# Mutating a nanobody against a clostridial ribonuclease P protein

Our starting design is a nanobody of 113 residues, lying across the strands and a neighbouring helix of its target, the ribonuclease P protein component from Clostridia. Every structure and outcome we discuss is computed, and none comes from a binding experiment.

Here is the target: MKRCYSLKRNKEFRRVYRNGKTVGSHTLVLIYLSGRQPEKRIGFAVGKKIGSAVVRNRVKRRLREAVTPLLPEIAPGCRLIFIARLPILDASFQEIESTVRRLVQKAGLLG

And here is the starting nanobody: DVQLVESGGGLVQPGGSLRLSCAASESNLRPLLMAWYRQGPGEQRELVAVIIDDSFEDYADSVKGRFTISRDNAKNMVYLLMSNLRPEDTAVYYCNRRDDGPWGQGTQVTVSS

Modelled complex:
Amino acid sequence: MKRCYSLKRNKEFRRVYRNGKTVGSHTLVLIYLSGRQPEKRIGFAVGKKIGSAVVRNRVKRRLREAVTPLLPEIAPGCRLIFIARLPILDASFQEIESTVRRLVQKAGLLG
Amino acid sequence: DVQLVESGGGLVQPGGSLRLSCAASESNLRPLLMAWYRQGPGEQRELVAVIIDDSFEDYADSVKGRFTISRDNAKNMVYLLMSNLRPEDTAVYYCNRRDDGPWGQGTQVTVSS
């Protein structure tokens, strides 16, 4: 995923957490918010309950890989954060891909 | 409908600690996002802490390192552990799902010598 699509700063993450709408699934939660700027920004959050740093980094990579092909279809001007839930550890990559698409579709952000 | 009831407030000295509790009336409808807010005298209500599922927590800068949000899903409870309290933490504290649901009565925290 190109760096220009990444949420980078704690202030950006906090704005989305505080003001965004949520849609959930068994393995993931999506928080989303419309931005003032035209570019879209994507972040990933994997909490300490998911596992060790190695495990958390692996989950982040799998999420990033699942989201990357969907980027052209995601509406402009939005901010998204994908939050991992514990059952994601037992999910296949195909399940993660389908869940990512379904959550973005539920949010009305597939364009 | 889920009703949220705040408790655990009181009068405490600077440097003291309190644990606030937020009870939900229905165990079968567990919100993904729960938050604590506070409103001081003549101030706007501000976000203090947020917990999303069991996996993610975040805090306002003014309380980071001093306050801890947690939840106990078995008891359908959300907590705010407040440590090293300061006079500026004096406020009514509310928990909420950050949706359009109604606010509870809140619980008063007063930090004074």
């Amino acid at each position: 995923m190109k760096r220009c699509y990444s949420l980078k700063r704690n202030k950006e993450f906090r704005r989305v957490y505080r003001n965004g709408k949520t849609v959930g699934s068994h393995t993931l939660v999506l928080i989303y918010l419309s931005g003032r700027q035209p570019e879209k920004r994507i972040g990933f959050a994997v909490g300490k309950k998911i596992g060790s740093a190695v495990v958390r980094n692996r989950v982040k990579r799998r999420l990033r890989e699942a989201v990357t092909p969907l980027l052209p279809e995601i509406a402009p001007g939005c901010r998204l954060i994908f939050i991992a839930r514990l059952p994601i550890l037992d999910a296949s990559f195909q399940e993660i891909e389908s869940t990512v698409r379904r959550l973005v579709q539920k949010a009305g952000l597939l364009g | 409908d889920v009703q949220l009831v705040e408790s655990g407030g009181g009068l405490v000295q600077p440097g003291g600690s309190l644990r606030l509790s937020c009870a939900a009336s229905e165990s079968n409808l567990r919100p993904l996002l729960m938050a604590w807010y506070r409103q001081g005298p003549g101030e706007q209500r501000e976000l203090v802490a947020v917990i999303i599922d069991d996996s993610f927590e975040d805090y306002a800068d003014s309380v980071k390192g001093r306050f801890t949000i947690s939840r106990d899903n078995a008891k359908n409870m959300v907590y705010l552990l407040m440590s090293n309290l300061r006079p500026e933490d004096t406020a009514v504290y509310y928990c909420n799902r950050r949706d359009d649901g109604p606010w509870g009565q809140g619980t008063q925290v007063t930090v004074s010598s």

We number each chain sequentially, with no antibody scheme. In the nanobody's CDR2 region, Ile52 and Phe56 rest against the target's Tyr17 and Ile83, with Phe56 also reaching Ala45, while Asp53 forms a salt bridge with target Arg85. From the framework, Leu47 leans on target Arg18 and Asp61 pairs with target Arg14. In CDR3, Arg98 hydrogen-bonds to the target backbone at Tyr17, Arg18 and Gly20.

Each trial mutates the best nanobody so far, which we call the parent, and is compared with it.

## Glutamine in place of Asp54

We begin with glutamine in place of Asp54, and predicted affinity hardly moves. This CDR2 aspartate only brushes target Lys49, so there may be little to lose by removing its charge. The variant has no reliable placement on the target, and we keep the starting design.

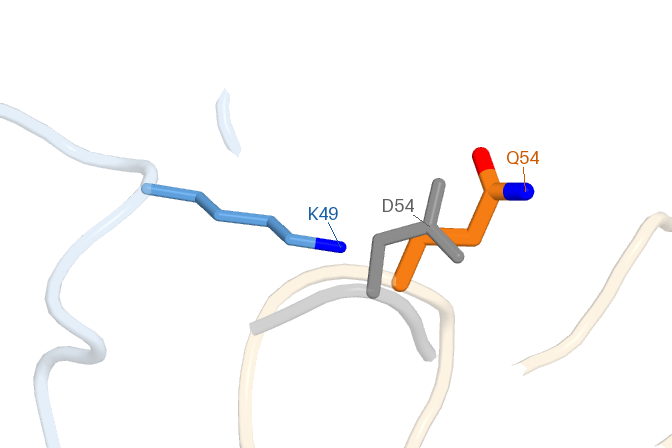
Glutamine in place of Asp54 beside target Lys49, with the old side chain gray, the new one orange and the target blue. The close-ups each come from a single predicted structure, whose polar contacts are dashed; the description keeps to bonds found in a majority of the models.

## Arginine in place of Leu32

With arginine in place of Leu32, predicted affinity falls. The leucine, in CDR1, grazes the target's Gly24 and Val29. We cannot say where the arginine settles, but a long, charged side chain plausibly suits this small nonpolar patch less well. Leucine stays.

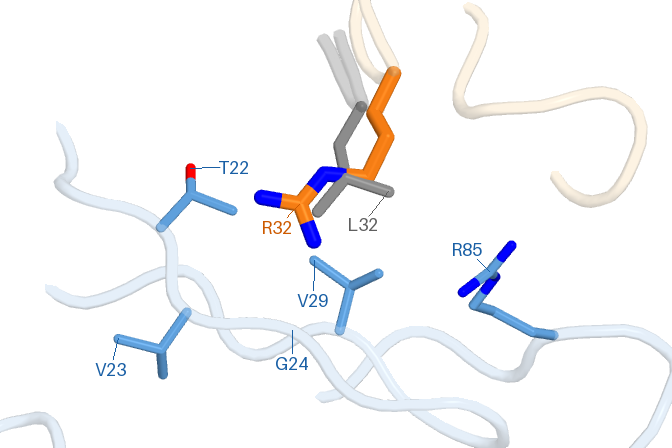
Arginine in place of Leu32, near the target's Thr22, Gly24, Val29 and Arg85.

## Tyrosine in place of Phe56, asparagine in place of Arg98

This trial puts tyrosine in place of Phe56 and asparagine in place of Arg98. Predicted affinity rises. The tyrosine keeps the ring's contacts with the target's Tyr17, Ala45 and Ile83, extends them to Gly47, and adds a hydrogen bond to Tyr17. The asparagine gives up the arginine's bonds to the target backbone and only skims Arg18.

Other nanobody residues join in: Val50 now meets target Tyr17, and Asp99 lies against target Arg18 in a salt bridge. We cannot divide the credit between the mutations, and both pass into the new parent.

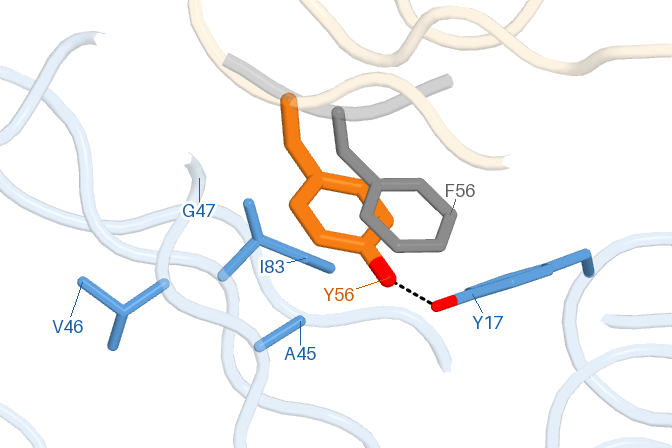
Tyrosine in place of Phe56, among the target's Tyr17, Ala45, Gly47 and Ile83.

## Proline in place of Asp53

Proline in place of Asp53 makes predicted affinity fall sharply. In the parent, this CDR2 aspartate lies along target Arg85 and pairs with its charge. Proline cannot form that salt bridge, and it also constrains the backbone. Either could matter, though the variant's position is too uncertain to tell. We keep the aspartate.

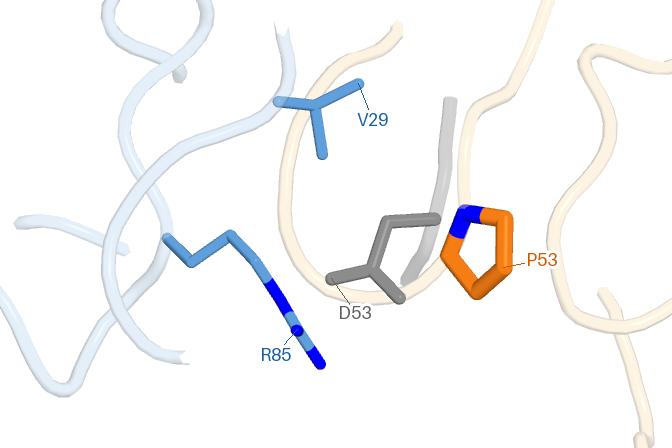
Proline in place of Asp53, laid onto the parent's pose beside the target's Val29 and Arg85.

## Tryptophan in place of Tyr56, serine in place of Asp99

Next come tryptophan in place of Tyr56 and serine in place of Asp99, and predicted affinity stays about level. The larger ring still covers the target's Ala45, Gly47 and Ile83 but loses touch with Tyr17. The serine trades the salt bridge and packing with target Arg18 for a hydrogen bond to its backbone, and nanobody Leu47 comes away from target Arg14. The mutations might each be neutral, or they might cancel. Neither is carried forward.

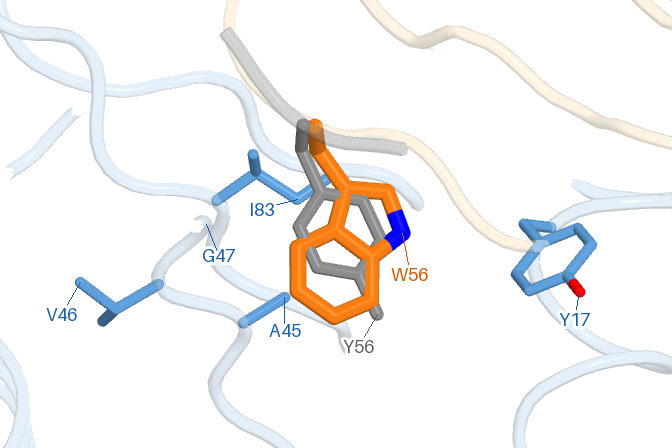
Tryptophan in place of Tyr56, with the target's Tyr17, Ala45, Gly47 and Ile83.

## Asparagine in place of Tyr56, valine in place of Asp99

At the same positions, asparagine in place of Tyr56 and valine in place of Asp99 bring a large fall in predicted affinity. No dependable pose emerges, so consider what is removed: a ring spanning the target from Tyr17 to Ile83, and a charge paired with target Arg18. Asparagine is probably too small and polar to stand in for the ring, although valine may share the blame. The parent stands.

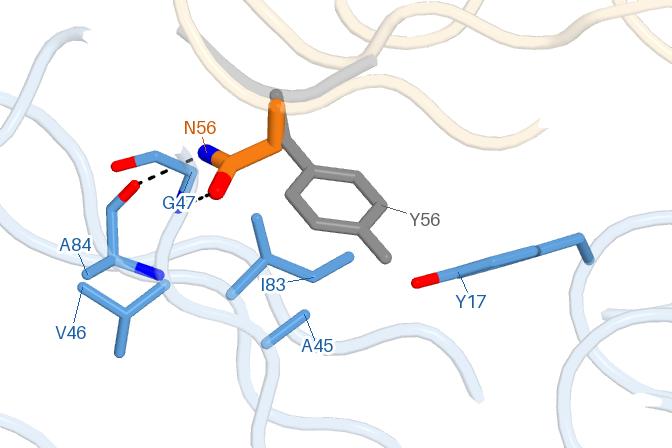
Asparagine in place of Tyr56, facing the target's Tyr17, Ala45, Gly47 and Ile83.

## Isoleucine in place of Leu33, tyrosine in place of Asp53

When we have isoleucine in place of Leu33 and tyrosine in place of Asp53, predicted affinity falls. The parent's Leu33, in CDR1, rests on target Tyr17, and its Asp53 pairs with target Arg85. The new contacts are unclear. Losing the salt bridge is a likely cost, and isoleucine's branch near the backbone could also disturb the fit. Both mutations are dropped.

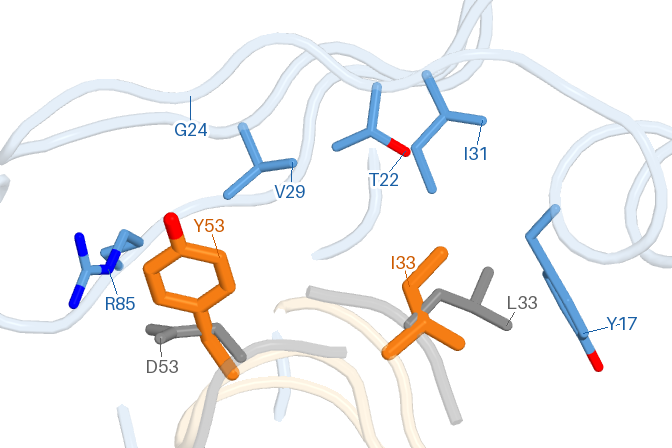
Isoleucine in place of Leu33 and tyrosine in place of Asp53, with the target's Tyr17, Val29, Ile31 and Arg85.

## Aspartate in place of Leu32, lysine in place of Asp54

Now take aspartate in place of Leu32 with lysine in place of Asp54: predicted affinity falls steeply. Notice that both positions do more in this parent than at the start. Leu32 sits against the target's Thr22 and Val29, while Asp54 has a salt bridge and a backbone hydrogen bond with target Lys49.

The variant cannot be placed with confidence, but in the parent's arrangement it would put a charge on a largely nonpolar patch and set lysine against lysine. We keep neither mutation.

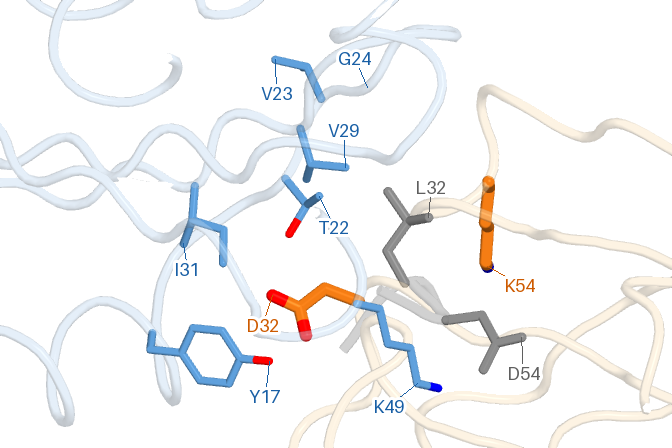
Aspartate in place of Leu32 and lysine in place of Asp54, with the target's Thr22, Val29 and Lys49.

## Tryptophan in place of Asp53, phenylalanine in place of Asp58

With tryptophan in place of Asp53 and phenylalanine in place of Asp58, the fall in predicted affinity is large. The parent's Asp58 makes only glancing contact with target Tyr17, whereas Asp53 holds the salt bridge to target Arg85. Where the new rings go is unresolved. Exchanging CDR2 acids for bulky aromatics probably suits this positively charged surface poorly, and the parent is unchanged.

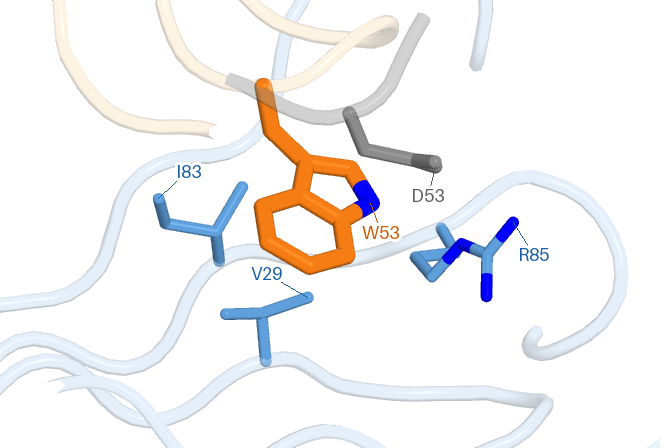
Tryptophan in place of Asp53, near the target's Val29, Ile83 and Arg85.

## Tyrosine in place of Ser55, glutamine in place of Asn98

Here we have tyrosine in place of Ser55 and glutamine in place of Asn98, and predicted affinity falls. The small CDR2 serine lightly touches the target's Gly47, Lys49, Ala84 and Arg85, and Asn98 just reaches target Arg18. Tyrosine may crowd the serine's neighbours, but with paired mutations and no trustworthy pose, that is only an inference. The parent carries on.

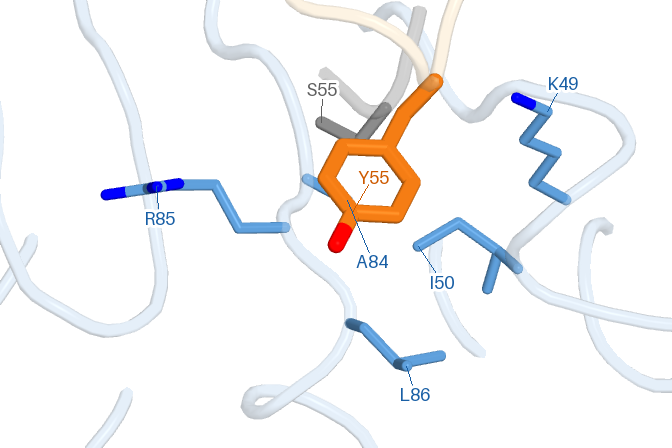
Tyrosine in place of Ser55, beside the target's Lys49, Ala84 and Arg85.

## Asparagine in place of Leu32, tyrosine in place of Ser55

Combine asparagine in place of Leu32 with tyrosine in place of Ser55, and predicted affinity again falls. The variant's contacts are uncertain. A polar amide is presumably a poor substitute for leucine against the target's Thr22 and Val29, and the tyrosine raises the same question of room. Both are set aside.

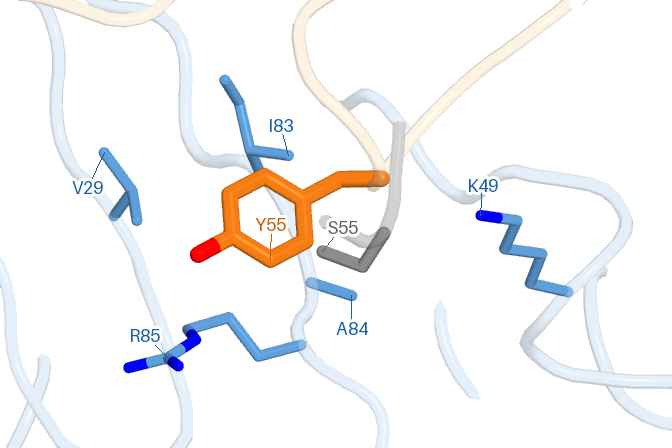
Tyrosine in place of Ser55, with the target's Lys49, Ile83, Ala84 and Arg85.

## Alanine in place of Asp99

Alanine in place of Asp99 makes predicted affinity rise sharply. The salt bridge to target Arg18 disappears, yet the alanine still nestles against that residue, and their backbones now share a hydrogen bond.

Why might that be a good trade? An exposed salt bridge often contributes little, because both charges are already well solvated by water. A small side chain may let CDR3 approach closely enough to bond through its main chain. This mutation comes alone, so it earns the credit, and it enters the parent.

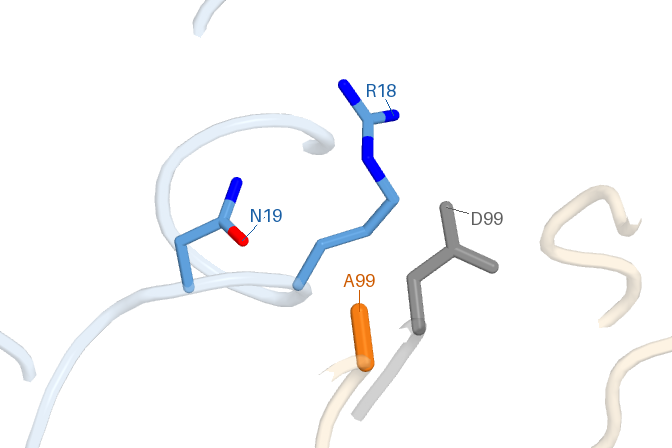
Alanine in place of Asp99, next to the target's Arg18 and Asn19.

## Arginine in place of Asp100

One residue along, arginine in place of Asp100 gives a rise in predicted affinity. The aspartate has no lasting contact with the target, while the arginine hydrogen-bonds to the backbone of target Asn19. Its length and its ability to donate hydrogen bonds probably explain why a positive residue helps even against so basic a target. Arg100 joins the parent.

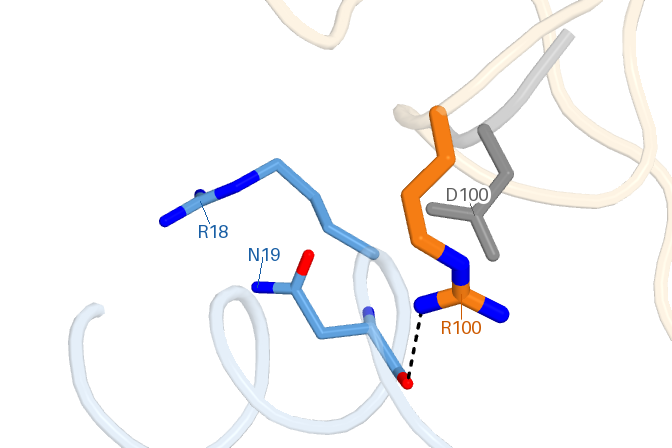
Arginine in place of Asp100, next to the target's Arg18 and Asn19.

## Arginine in place of Ser55

Back in CDR2, with arginine in place of Ser55, predicted affinity falls a long way. The serine sits close to the target's Lys49 and Arg85, so arginine would bring both bulk and like charge into their midst. That reading rests on the parent's structure, since the variant finds no convincing pose. Serine stays.

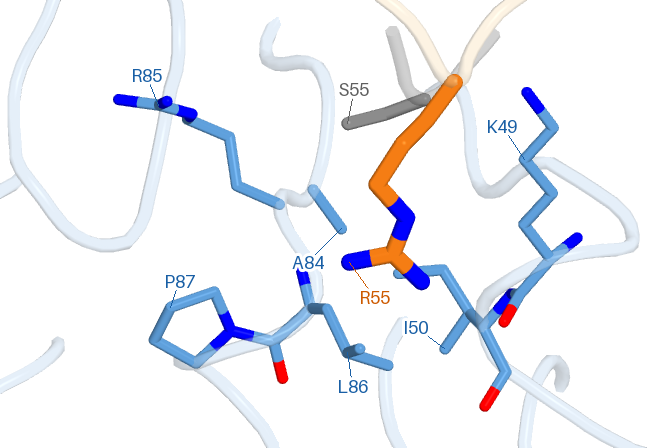
Arginine in place of Ser55, laid onto the parent's pose near the target's Lys49, Ala84 and Arg85.

## Tyrosine in place of Gly101

Tyrosine in place of Gly101 produces a steep fall in predicted affinity. Neither residue makes a stable contact with the target from this CDR3 position. The losses appear elsewhere: the nanobody's Tyr37, Leu47 and Tyr56 part from the target's Arg18, Arg14 and Ile83, respectively. Glycine may permit a loop shape that seats the whole nanobody, and we retain it.

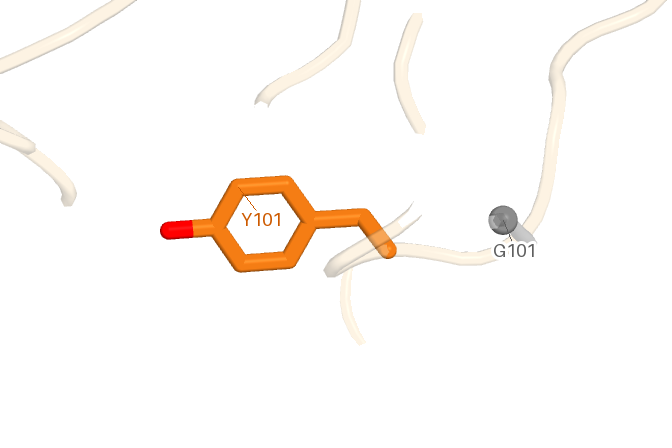
Tyrosine in place of Gly101, with the parent laid onto the new pose and no target residue near enough to draw.

## Phenylalanine in place of Ser55

For phenylalanine in place of Ser55, predicted affinity falls heavily. We have no secure picture of the ring among the serine's target neighbours, Gly47, Lys49, Ala84 and Arg85. Still, phenylalanine is uncharged, so repulsion cannot explain every result here. Size is what it shares with arginine and tyrosine, which suggests a lack of space. The parent keeps its serine.

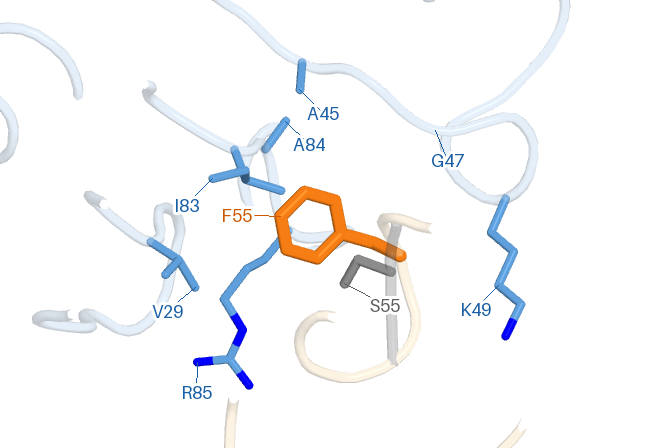
Phenylalanine in place of Ser55, laid onto the parent's pose among the target's Gly47, Lys49, Ala84 and Arg85.

## Phenylalanine in place of Tyr56

Phenylalanine in place of Tyr56 leaves predicted affinity essentially unchanged. The hydrogen bond to target Tyr17 and the contact with Gly47 go, while the ring still lies against the target's Tyr17, Ala45 and Ile83. So the ring seems to matter more than its hydroxyl. The earlier joint gain may therefore owe something to Asn98, though that mutation is never tested alone. We stay with tyrosine.

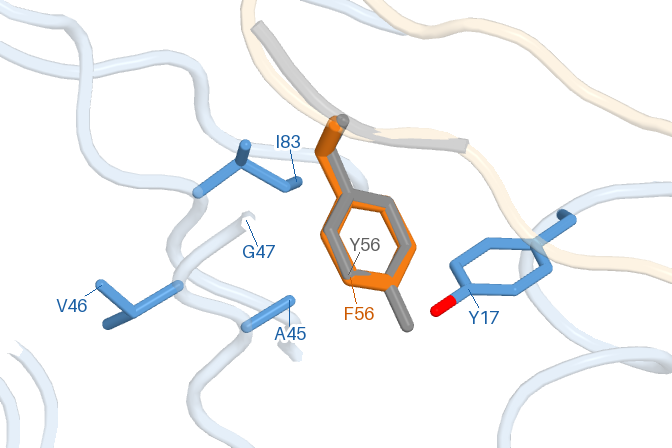
Phenylalanine in place of Tyr56, among the target's Tyr17, Ala45, Gly47 and Ile83.

## The final design and what this target wants

The best design overall carries tyrosine in place of Phe56, asparagine in place of Arg98, alanine in place of Asp99 and arginine in place of Asp100. Its predicted affinity is far above the starting design's, and its interface is modelled with moderate confidence.

Here is its sequence: DVQLVESGGGLVQPGGSLRLSCAASESNLRPLLMAWYRQGPGEQRELVAVIIDDSYEDYADSVKGRFTISRDNAKNMVYLLMSNLRPEDTAVYYCNRNARGPWGQGTQVTVSS

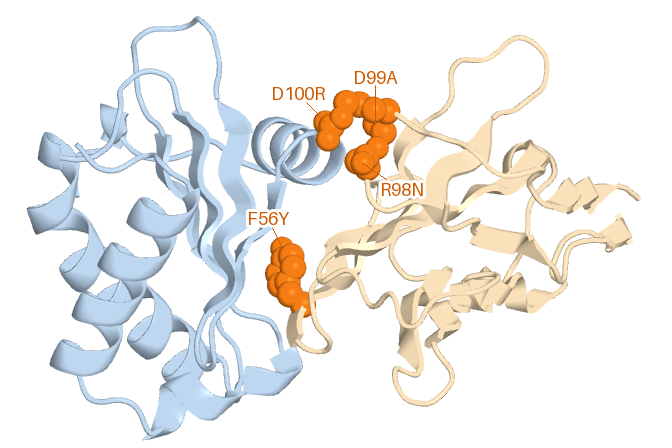
The whole final complex, with the target pale blue, the nanobody pale orange and the side chains that differ from the start as orange spheres.

What should we take away? The predictions favor a nonpolar centre, where the nanobody's Leu32, Leu33, Val50, Ile52 and an aromatic ring at position 56 cover the target's Tyr17, Val29, Ile31, Ala45 and Ile83. Around it, they favor acids facing the target's positive charges. Asp53 against Arg85 has the best support, since every variant lacking it loses predicted affinity, while the evidence for Asp54 against Lys49 is mixed. In the final model, the nanobody's Asp58 and Asp61 also pair with target Arg14, and framework Tyr37 and Leu47 rest on target Arg18, though no trial isolates their roles.

The predictions argue against bulk at nanobody positions 55 and 101, against charged or polar residues at 32 and, less directly, against losing the ring at 56. In CDR3 they favor side chains that give access to the target's backbone: a small alanine at 99, lying close against Arg18, and a long hydrogen-bond donor at 100, reaching Asn19.